The target was 1-acyl-sn-glycerol-3-phosphate acyltransferase from Bacillaceae, an enzyme of phospholipid synthesis. The site lay near the C-terminus of the sequence shown, on a mostly helical surface rich in glutamate, glutamine and asparagine.

Target sequence: MKTLGIYIYATWIVILTIPKLWKVKKIPDDSYSDKARQIYHIPAQVSQKVIIKTKSNVNVRGEENLIDQPVLFVANHQSLFDILLLLGYLDKPIGFIAKAEIKKLPIISSWMKQMKCVFIDRSNRRAALKVIDDSIESLRSGQSIVLFPEGTRNDGQSLKPFKPGSLRVGMRSEVPIIPIAINGTHNMYERNGNKIKPTQLTLSIGKPIYKEEYANLKSQQLASELQERINMMLNNK

Starting nanobody (VHH): EVQLVESGGGLVQAGESLRLSCAASGSTDSGYTVGWYRQPPGKQREGVAAIFDSGSTLYAESVKGRFAISKANAKNTVYLQMNSLRPEDTAVYYCKVNHGGRLYWGQGTQVTVSS

A model of the two together, with the target as the first chain:
């Protein structure tokens, strides 16, 4: 009942963004960093409003670790609501990697294009290579990208192994890599049979790992380091 | 695989120091991260410190400036130097290794700090 009301509300406020979307489409892409700074507050406010409707509390830690340049964010993934938490409370322009099926959603897909999100078609191996190249292109255009290296959502209790191949995006683009720990979203939703329960949510922002720190690591070593950094933040509430 | 042995725990008075050791066996040297965790009485396990292959270190805010983590690569051993101990540092301390995405935990060593 309450959960359905939140979905209806979320759908409604996304529809209400259409006038702003038309204005955003007119902003030139020639300096995307400037465009991103102008527009990111819109999906952020939508995301915040949806989270507020859940009556959950959000605690953000480590905001001082954010830097004013494109970065690869590496986050654990435990809930459908993780994307809303990131959009609403990270306070930085970000893009995501999304399934190609999302292109069918007219308002959402248009926003994702404006945010330089990357779409994956899982039908072949060349599509996987294209995702890496497209993600690097988005980073070089001035957009930060969020990566969920577990591949699938975890159970909210423990991390799944990080897939080292996915970290190639950060290593090849040579951007700073910032670990993000997300806690509480699984307890808010999936743990309750997909029914929203007010919960303490925490978004923890770790220290950047710069190119000179990871340049001599193999992707497996970097994956292990990122997983431990995130696990430490998850265990320090 | 990797086997972990913690040592160095015990009973000390507030303000004193202890040095914990985590010796890893069955692994040689490549690609692992070592973390220290602790479980205070009646509380959830919490992270304390970590040292990475890059040489970087990470500390919980509650122990920063008092605890120091280091590696002795020739012995496959990681140390946690705990200075200026407080009663709230009382916990079972666990060593954790992430090697190739596989997680290994030690059995734990008790640290008790009396006032």
């Amino acid at each position: 009942m309450k959960t359905l009301g939140i979905y209806i509300y979320a759908t409604w406020i996304v529809i209400l963004t259409i006038p702003k979307l038309w204005k955003v489409k007119k902003i030139p892409d020639d300096s995307y960093s400037d465009k991103a700074r102008q527009i990111y507050h819109i999906p952020a406010q939508v995301s915040q409003k949806v989270i507020i409707k859940t009556k959950s509390n959000v605690n953000v830690r480590g905001e001082e670790n954010l830097i004013d340049q494109p970065v690869l964010f590496v986050a654990n993934h435990q809930s459908l609501f993780d994307i809303l938490l990131l959009l609403g409370y990270l306070d930085k322009p970000i893009g995501f990697i999304a399934k190609a099926e999302i292109k069918k959603l007219p308002i959402i897909s248009s926003w994702m294009k404006q945010m330089k999100c990357v779409f994956i078609d899982r039908s072949n191996r060349r599509a996987a290579l294209k995702v890496i190249d497209d993600s690097i292109e988005s980073l070089r255009s001035g957009q930060s990208i969020v990566l969920f290296p577990e591949g699938t959502r975890n159970d909210g209790q423990s991390l799944k192994p990080f897939k080292p191949g996915s970290l190639r995006v950060g290593m090849r683009s040579e951007v700073p890599i910032i670990p993000i720990a997300i806690n509480g979203t699984h307890n808010m939703y999936e743990r309750n049979g997909n029914k929203i329960k007010p919960t303490q949510l925490t978004l923890s922002i770790g220290k950047p790992i710069y190119k000179e720190e990871y340049a001599n690591l193999k992707s497996q070593q970097l994956a292990s380091e990122l997983q431990e950094r995130i696990n430490m933040m998850l265990n320090n509430k | 695989e990797v086997q972990l042995v913690e040592s160095g725990g015990g009973l000390v008075q507030a303000g004193e120091s202890l040095r914990l050791s985590c010796a890893a066996s069955g692994s040689t040297d490549s690609g692992y991260t070592v973390g220290w965790y602790r479980q205070p009485p009646g509380k959830q396990r919490e992270g304390v410190a970590a040292i990475f292959d890059s040489g970087s270190t990470l500390y919980a805010e509650s122990v920063k400036g008092r605890f120091a983590i280091s590696k002795a690569n020739a012995k496959n051993t990681v140390y946690l130097q705990m200075n200026s101990l407080r009663p709230e540092d009382t916990a079972v301390y666990y060593c954790k290794v992430n090697h190739g995405g596989r997680l290994y935990w030690g059995q734990g060593t008790q640290v008790t700090v009396s006032s």

All structures and binding effects described here were predicted by computation, and none was measured. Numbering runs sequentially along each chain and follows no antibody scheme.

In the starting model, target E228 formed a salt bridge with binder K96 in CDR3, hydrogen-bonded to framework Y37 and lay against T33 in CDR1. Binder Y37 also touched target M232 and N235. In CDR2, F52 covered target E225, E228 and R229, and L58 met target R229 and M232. The same loop's D53, S54 and S56 hydrogen-bonded to target Q221, E225 and E213, respectively. Each mutant was made from the running best, initially this design, and compared with it.

The first mutant, S56N/G100Q, left predicted affinity about the same and was not kept. In CDR2, asparagine preserved the serine's hydrogen bond to target E213, as either side chain can donate to a carboxylate. In CDR3, glutamine rested against target Q220, which glycine had only grazed, but the added contact brought no evident benefit.

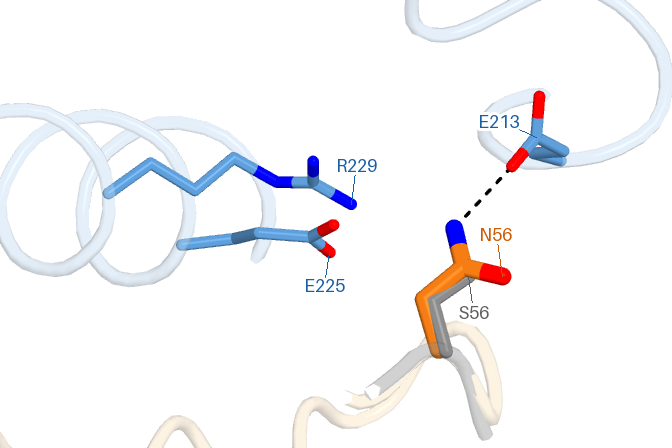
Binder swap S56N beside target E213, E225 and R229, with the old side chain gray, the new one orange and target residues blue. Dashes in these pictures mark polar contacts in a single prediction; the description keeps to bonds found in a majority of the models.

With Y32F/R102Q, the modelled interface improved, and this mutant became the running best. The swaps removed a hydroxyl from CDR1 and a positive charge from CDR3. Neither position touched the target consistently before or after, so the contacts did not explain the gain, and neither swap could be credited alone.

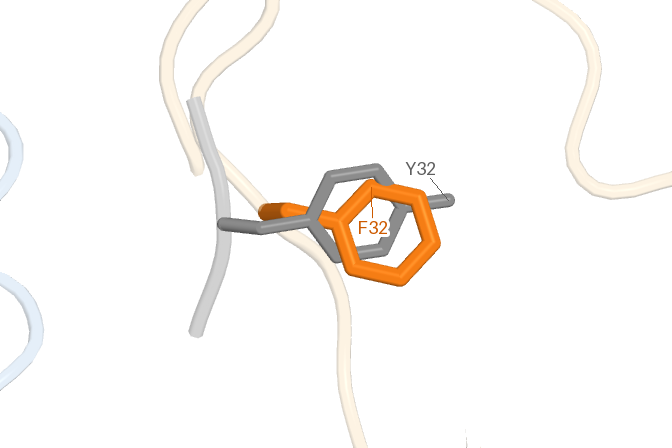
Binder swap Y32F, with no target residue near enough to be drawn.

F52Y/N98S gave a predicted loss and was dropped. In CDR2, tyrosine covered target E225, E228 and R229 as phenylalanine had, and in CDR3, serine took over asparagine's contact with target S224. Hydrogen bonds involving backbone atoms even appeared from binder G47 to target N235 and from binder S54 to target E225. The cost was not apparent from these contacts.

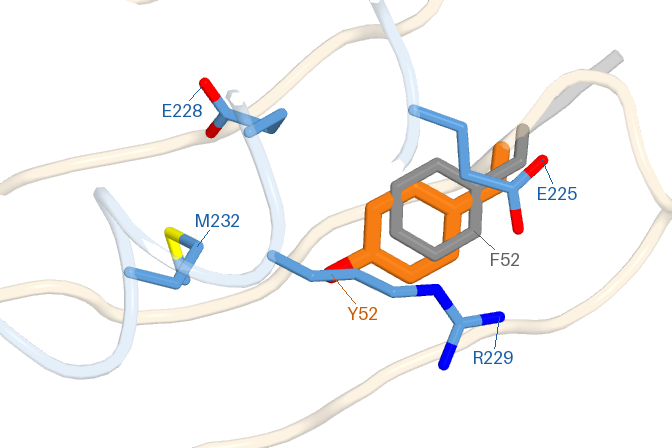
Binder swap F52Y with target E225, E228, R229 and M232.

S54D/S56R, both in CDR2, made little difference to predicted binding, and the running best stayed. The serines' hydrogen bonds to target E225 and E213 disappeared, and binder D54 placed a negative charge near E225. Binder R56 formed a salt bridge with that glutamate, though it also approached the positive target R229, which lost its contact with binder F52. Attraction and repulsion may have roughly cancelled.

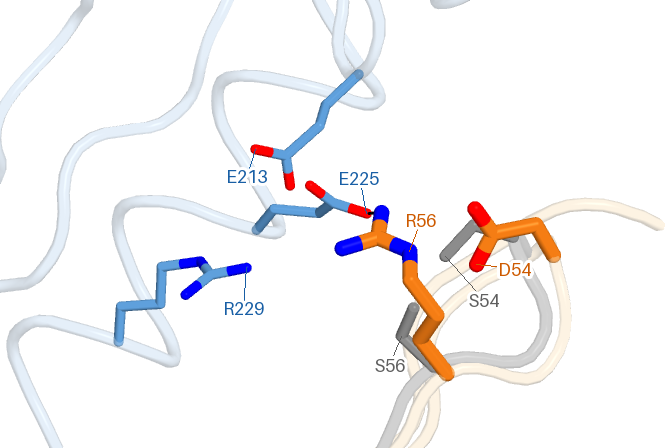
Binder swaps S54D/S56R near target E213, E225 and R229, with the old binder overlaid on the new pose.

S54D/T57V was predicted to diminish binding sharply and was discarded. The nanobody could no longer be placed reliably, so no new contacts could be read. Binder S54 had hydrogen-bonded to target E225, whereas its neighbour T57 had no lasting contact. A likely cause was aspartate facing glutamate, this time without an arginine alongside to compensate.

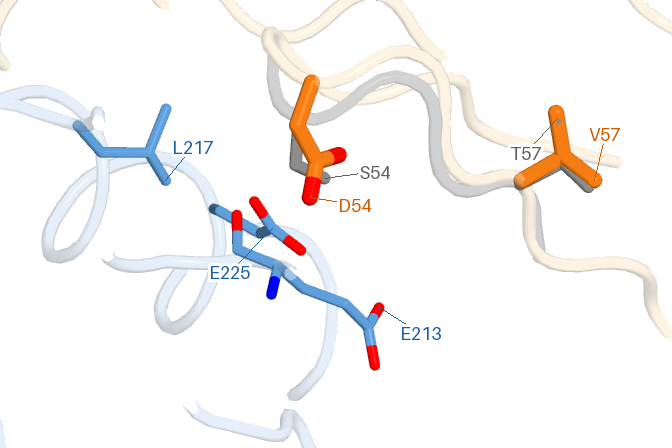
Binder swaps S54D/T57V, overlaid on the earlier pose, with target E213, L217 and E225.

For G35Y/S56R, predicted affinity was far lower, with no dependable binding geometry, and the mutant was set aside. G35 in CDR1 had sat at the fringe of target E228. Because S56R had been tolerated in another pairing, suspicion fell on the tyrosine, whose ring may have crowded the binder residues around that glutamate.

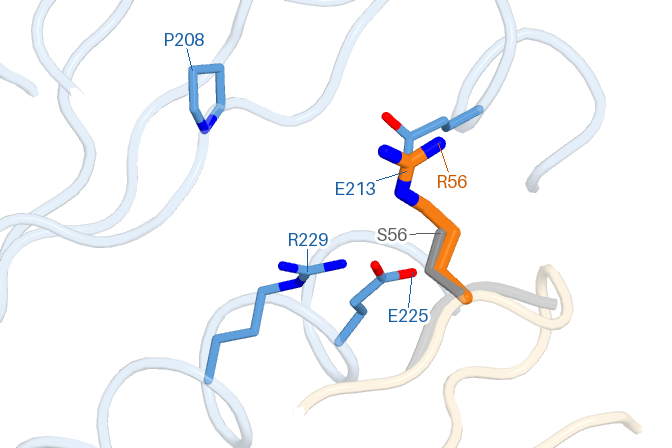
Binder swap S56R, overlaid on the earlier pose, with target P208, E213, E225 and R229.

T33D/G35L, both in CDR1, brought a large predicted loss and was not kept. Threonine had rested against target E228 and glycine had just reached it, but the mutant's placement was uncertain. Aspartate could have been repelled by the glutamate, leucine could have lacked room, or both.

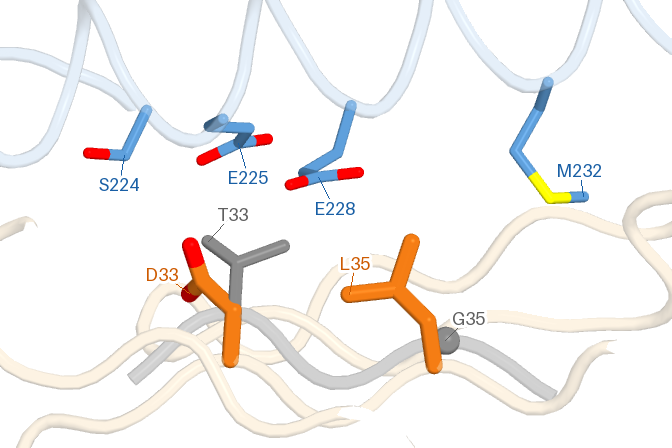
Binder swaps T33D/G35L with target S224, E225, E228 and M232.

S30G/N98V was predicted to boost binding and became the running best. Position 30 in CDR1 still only brushed target Q221, and valine in CDR3 met target S224 as asparagine had. The unchanged contacts offered no clear reason. Valine may have been easier to bury against the helix than a polar amide, or glycine may have relaxed CDR1.

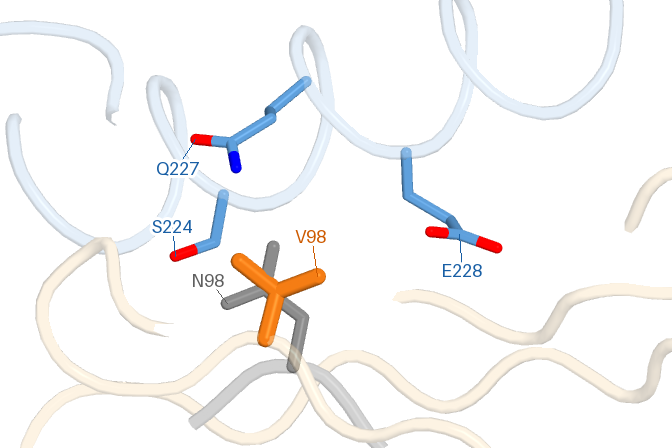
Binder swap N98V with target S224, Q227 and E228.

With S54D/V98N, the modelled interface deteriorated severely, and the running best stood. No reliable complex emerged. One swap removed the valine beside target S224, and the other replaced a hydrogen-bond donor to target E225 with a like charge. Since earlier designs had docked with N98, the uncompensated aspartate seemed the likelier main cause.

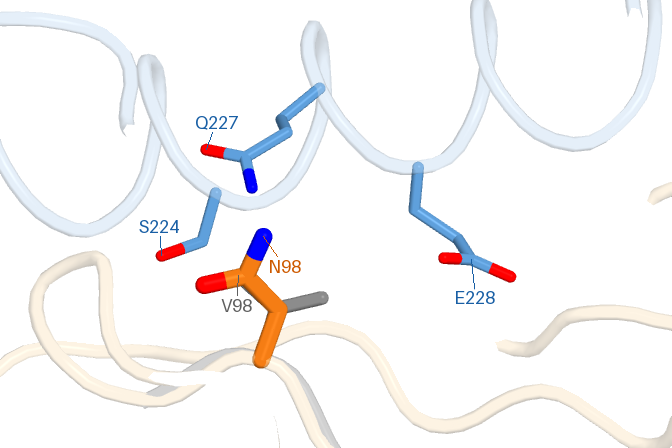
Binder swap V98N, overlaid on the earlier pose, with target S224, Q227 and E228.

S54G/G101D had much lower predicted affinity and was rejected, its position on the target unresolved. Binder position 54 lost the hydroxyl that had bonded to target E225. In CDR3, G101 had skimmed target P161, Q220, S224 and Q227, where a charged side chain may not have fitted. Either swap could have been responsible.

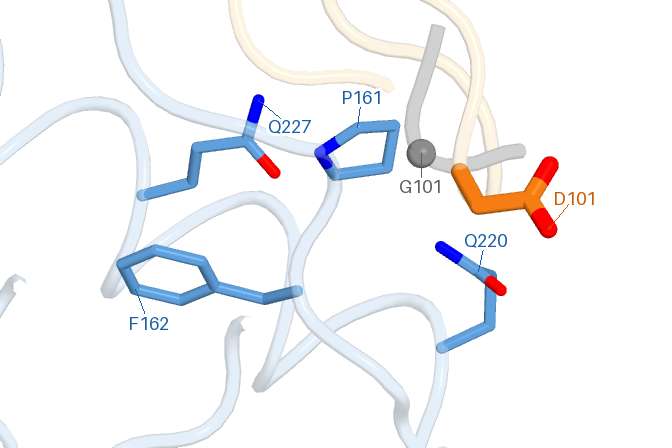
Binder swap G101D, overlaid on the earlier pose, with target P161, F162, Q220 and Q227.

G35K/L103F produced a steep predicted loss and was discarded. Binder G35 and L103 had made only glancing contact with target E228 and Q227, respectively, and the mutant found no convincing arrangement. Lysine might seem a natural partner for the glutamate, but opposite charges help only if the side chain fits. Crowding was plausible, although the CDR3 phenylalanine could also have contributed.

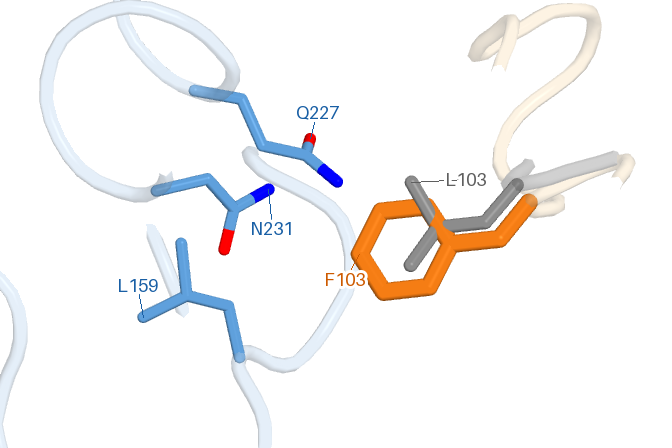
Binder swap L103F, overlaid on the earlier pose, with target L159, Q227 and N231.

G100D/L103D, both in CDR3, gave a predicted gain and was carried forward. Binder D100 settled against target Q220, which glycine had hardly reached, and binder D103 lightly touched target Q227 and N231. These neutral amides probably suited aspartate better than the site's glutamates did. Elsewhere, binder S56 gained a hydrogen bond to target R229, while binder S54 and V98 gained contacts with target E213 and E228, respectively, so some of the benefit may have been indirect.

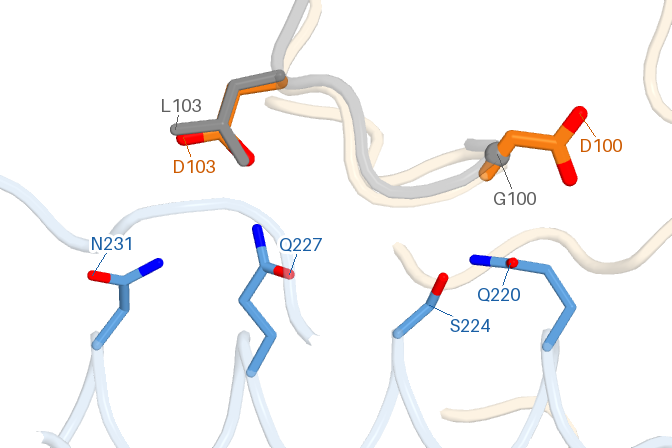
Binder swaps G100D/L103D with target Q220, S224, Q227 and N231.

Predicted affinity was lower for T33I/T57V, which was not kept. Isoleucine in CDR1 touched target S224 and E225 as well as E228, while binder position 57 remained uninvolved. However, binder D53 lost its hydrogen bond to target Q221, and binder Y37 and V98 lost their packing against target E228 and S224, respectively. The larger side chain may have won its contacts at its neighbours' expense.

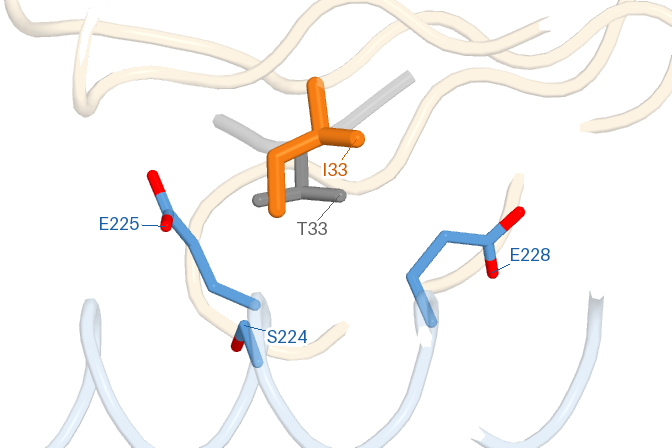
Binder swap T33I with target S224, E225 and E228.

G31N/D53S left the modelled interface about as good as before, and the running best was retained. Serine in CDR2 gave up the aspartate's hydrogen bond to target Q221, but N31 in CDR1 made a backbone hydrogen bond to the same residue, perhaps an even trade. Binder T33 and L58 gained contacts with target E225 and M232, respectively, while target R229 lost those with binder S56 and L58.

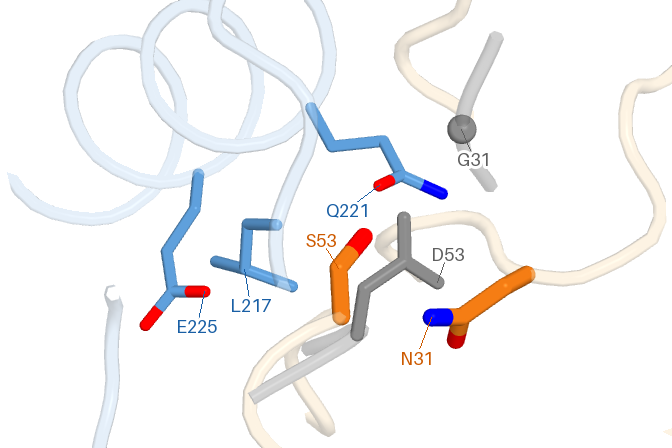
Binder swaps G31N/D53S with target L217, Q221 and E225.

K96Y/D100H, in CDR3, was predicted to diminish binding and was dropped. Tyrosine lay against target E228 and N231 but could not reproduce lysine's salt bridge, while histidine kept the contact with target Q220. The contacts recently gained by binder S54, S56 and V98 vanished, although others formed, including a hydrogen bond from binder Y37 to target N231. Leaving the glutamate without its countercharge was a likely cost.

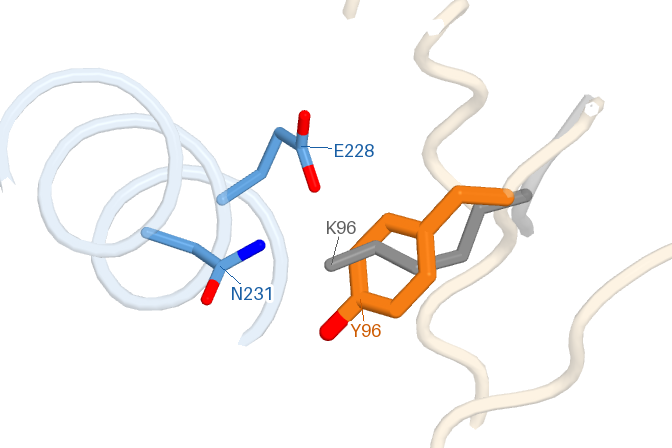
Binder swap K96Y with target E228 and N231.

With G35D/S54L, the modelled interface deteriorated greatly, no trustworthy placement remained, and the mutant was rejected. Aspartate would have added both bulk and like charge near target E228. Leucine could not donate the serine's hydrogen bond to target E225, and would have put a hydrocarbon side chain beside that glutamate and target E213.

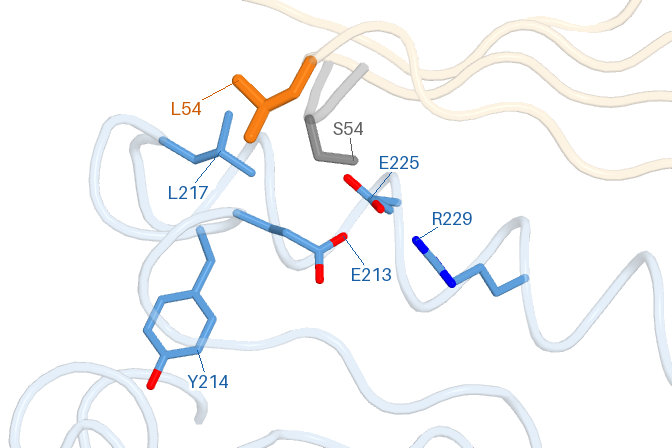
Binder swap S54L, overlaid on the earlier pose, with target E213, Y214, L217, E225 and R229.

G35L/K96L led to a large predicted loss and was not kept. Both binder positions had adjoined target E228, the glycine lightly and the lysine through its salt bridge. The mutant could not be docked with confidence, plausibly because the leucines crowded a charged group while depriving it of its partner.

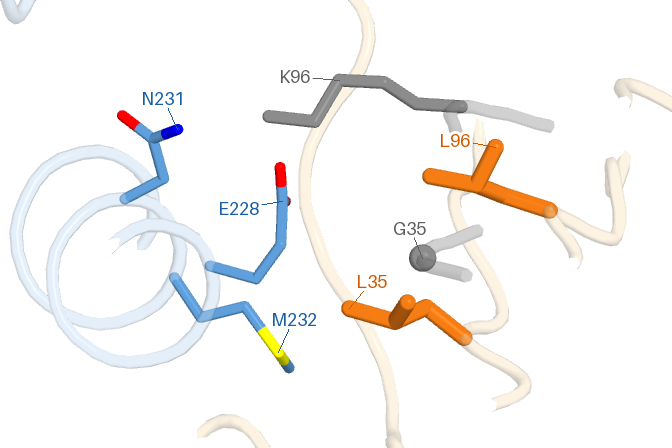
Binder swaps G35L/K96L with target E228, N231 and M232.

The overall best design carried S30G/Y32F/N98V/G100D/R102Q/L103D. Its interface was modelled with confidence, and its predicted affinity was far higher than the starting nanobody's.

Final sequence: EVQLVESGGGLVQAGESLRLSCAASGSTDGGFTVGWYRQPPGKQREGVAAIFDSGSTLYAESVKGRFAISKANAKNTVYLQMNSLRPEDTAVYYCKVVHDGQDYWGQGTQVTVSS

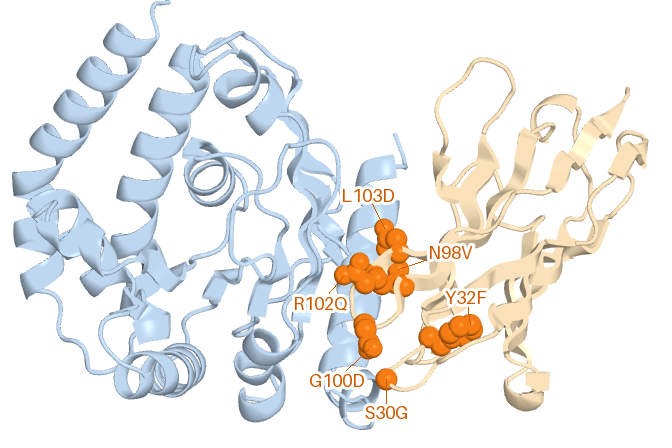
The whole final complex, with the target pale blue, the binder pale orange and side chains that differ from the start as orange spheres.

The predictions favored a binder built around target E228, with a positive K96 for the salt bridge, a hydrogen-bonding aromatic Y37, and compact T33 and V98 alongside. In CDR2, they favored an aromatic F52 across the helix and short polar side chains: D53 toward target Q221, S54 toward target E225, and S56 toward target E213 and R229. Binder A50 and L58 added nonpolar packing against target M232 and R229, and binder G47 and G101 made backbone hydrogen bonds with target N235 and Q227. Aspartates were accommodated at binder positions 100 and 103, facing neutral amides.

The predictions argued against replacing binder G35, since every mutant that did so fared far worse, though always with a second swap present. With the same caveat, they disfavored removing the charge of K96, enlarging T33 or G101, giving up the S54 hydroxyl without compensation, and placing an unpaired acid near target E225 or E228. The favored designs kept the central polar contacts and changed the CDR1 and CDR3 residues around them.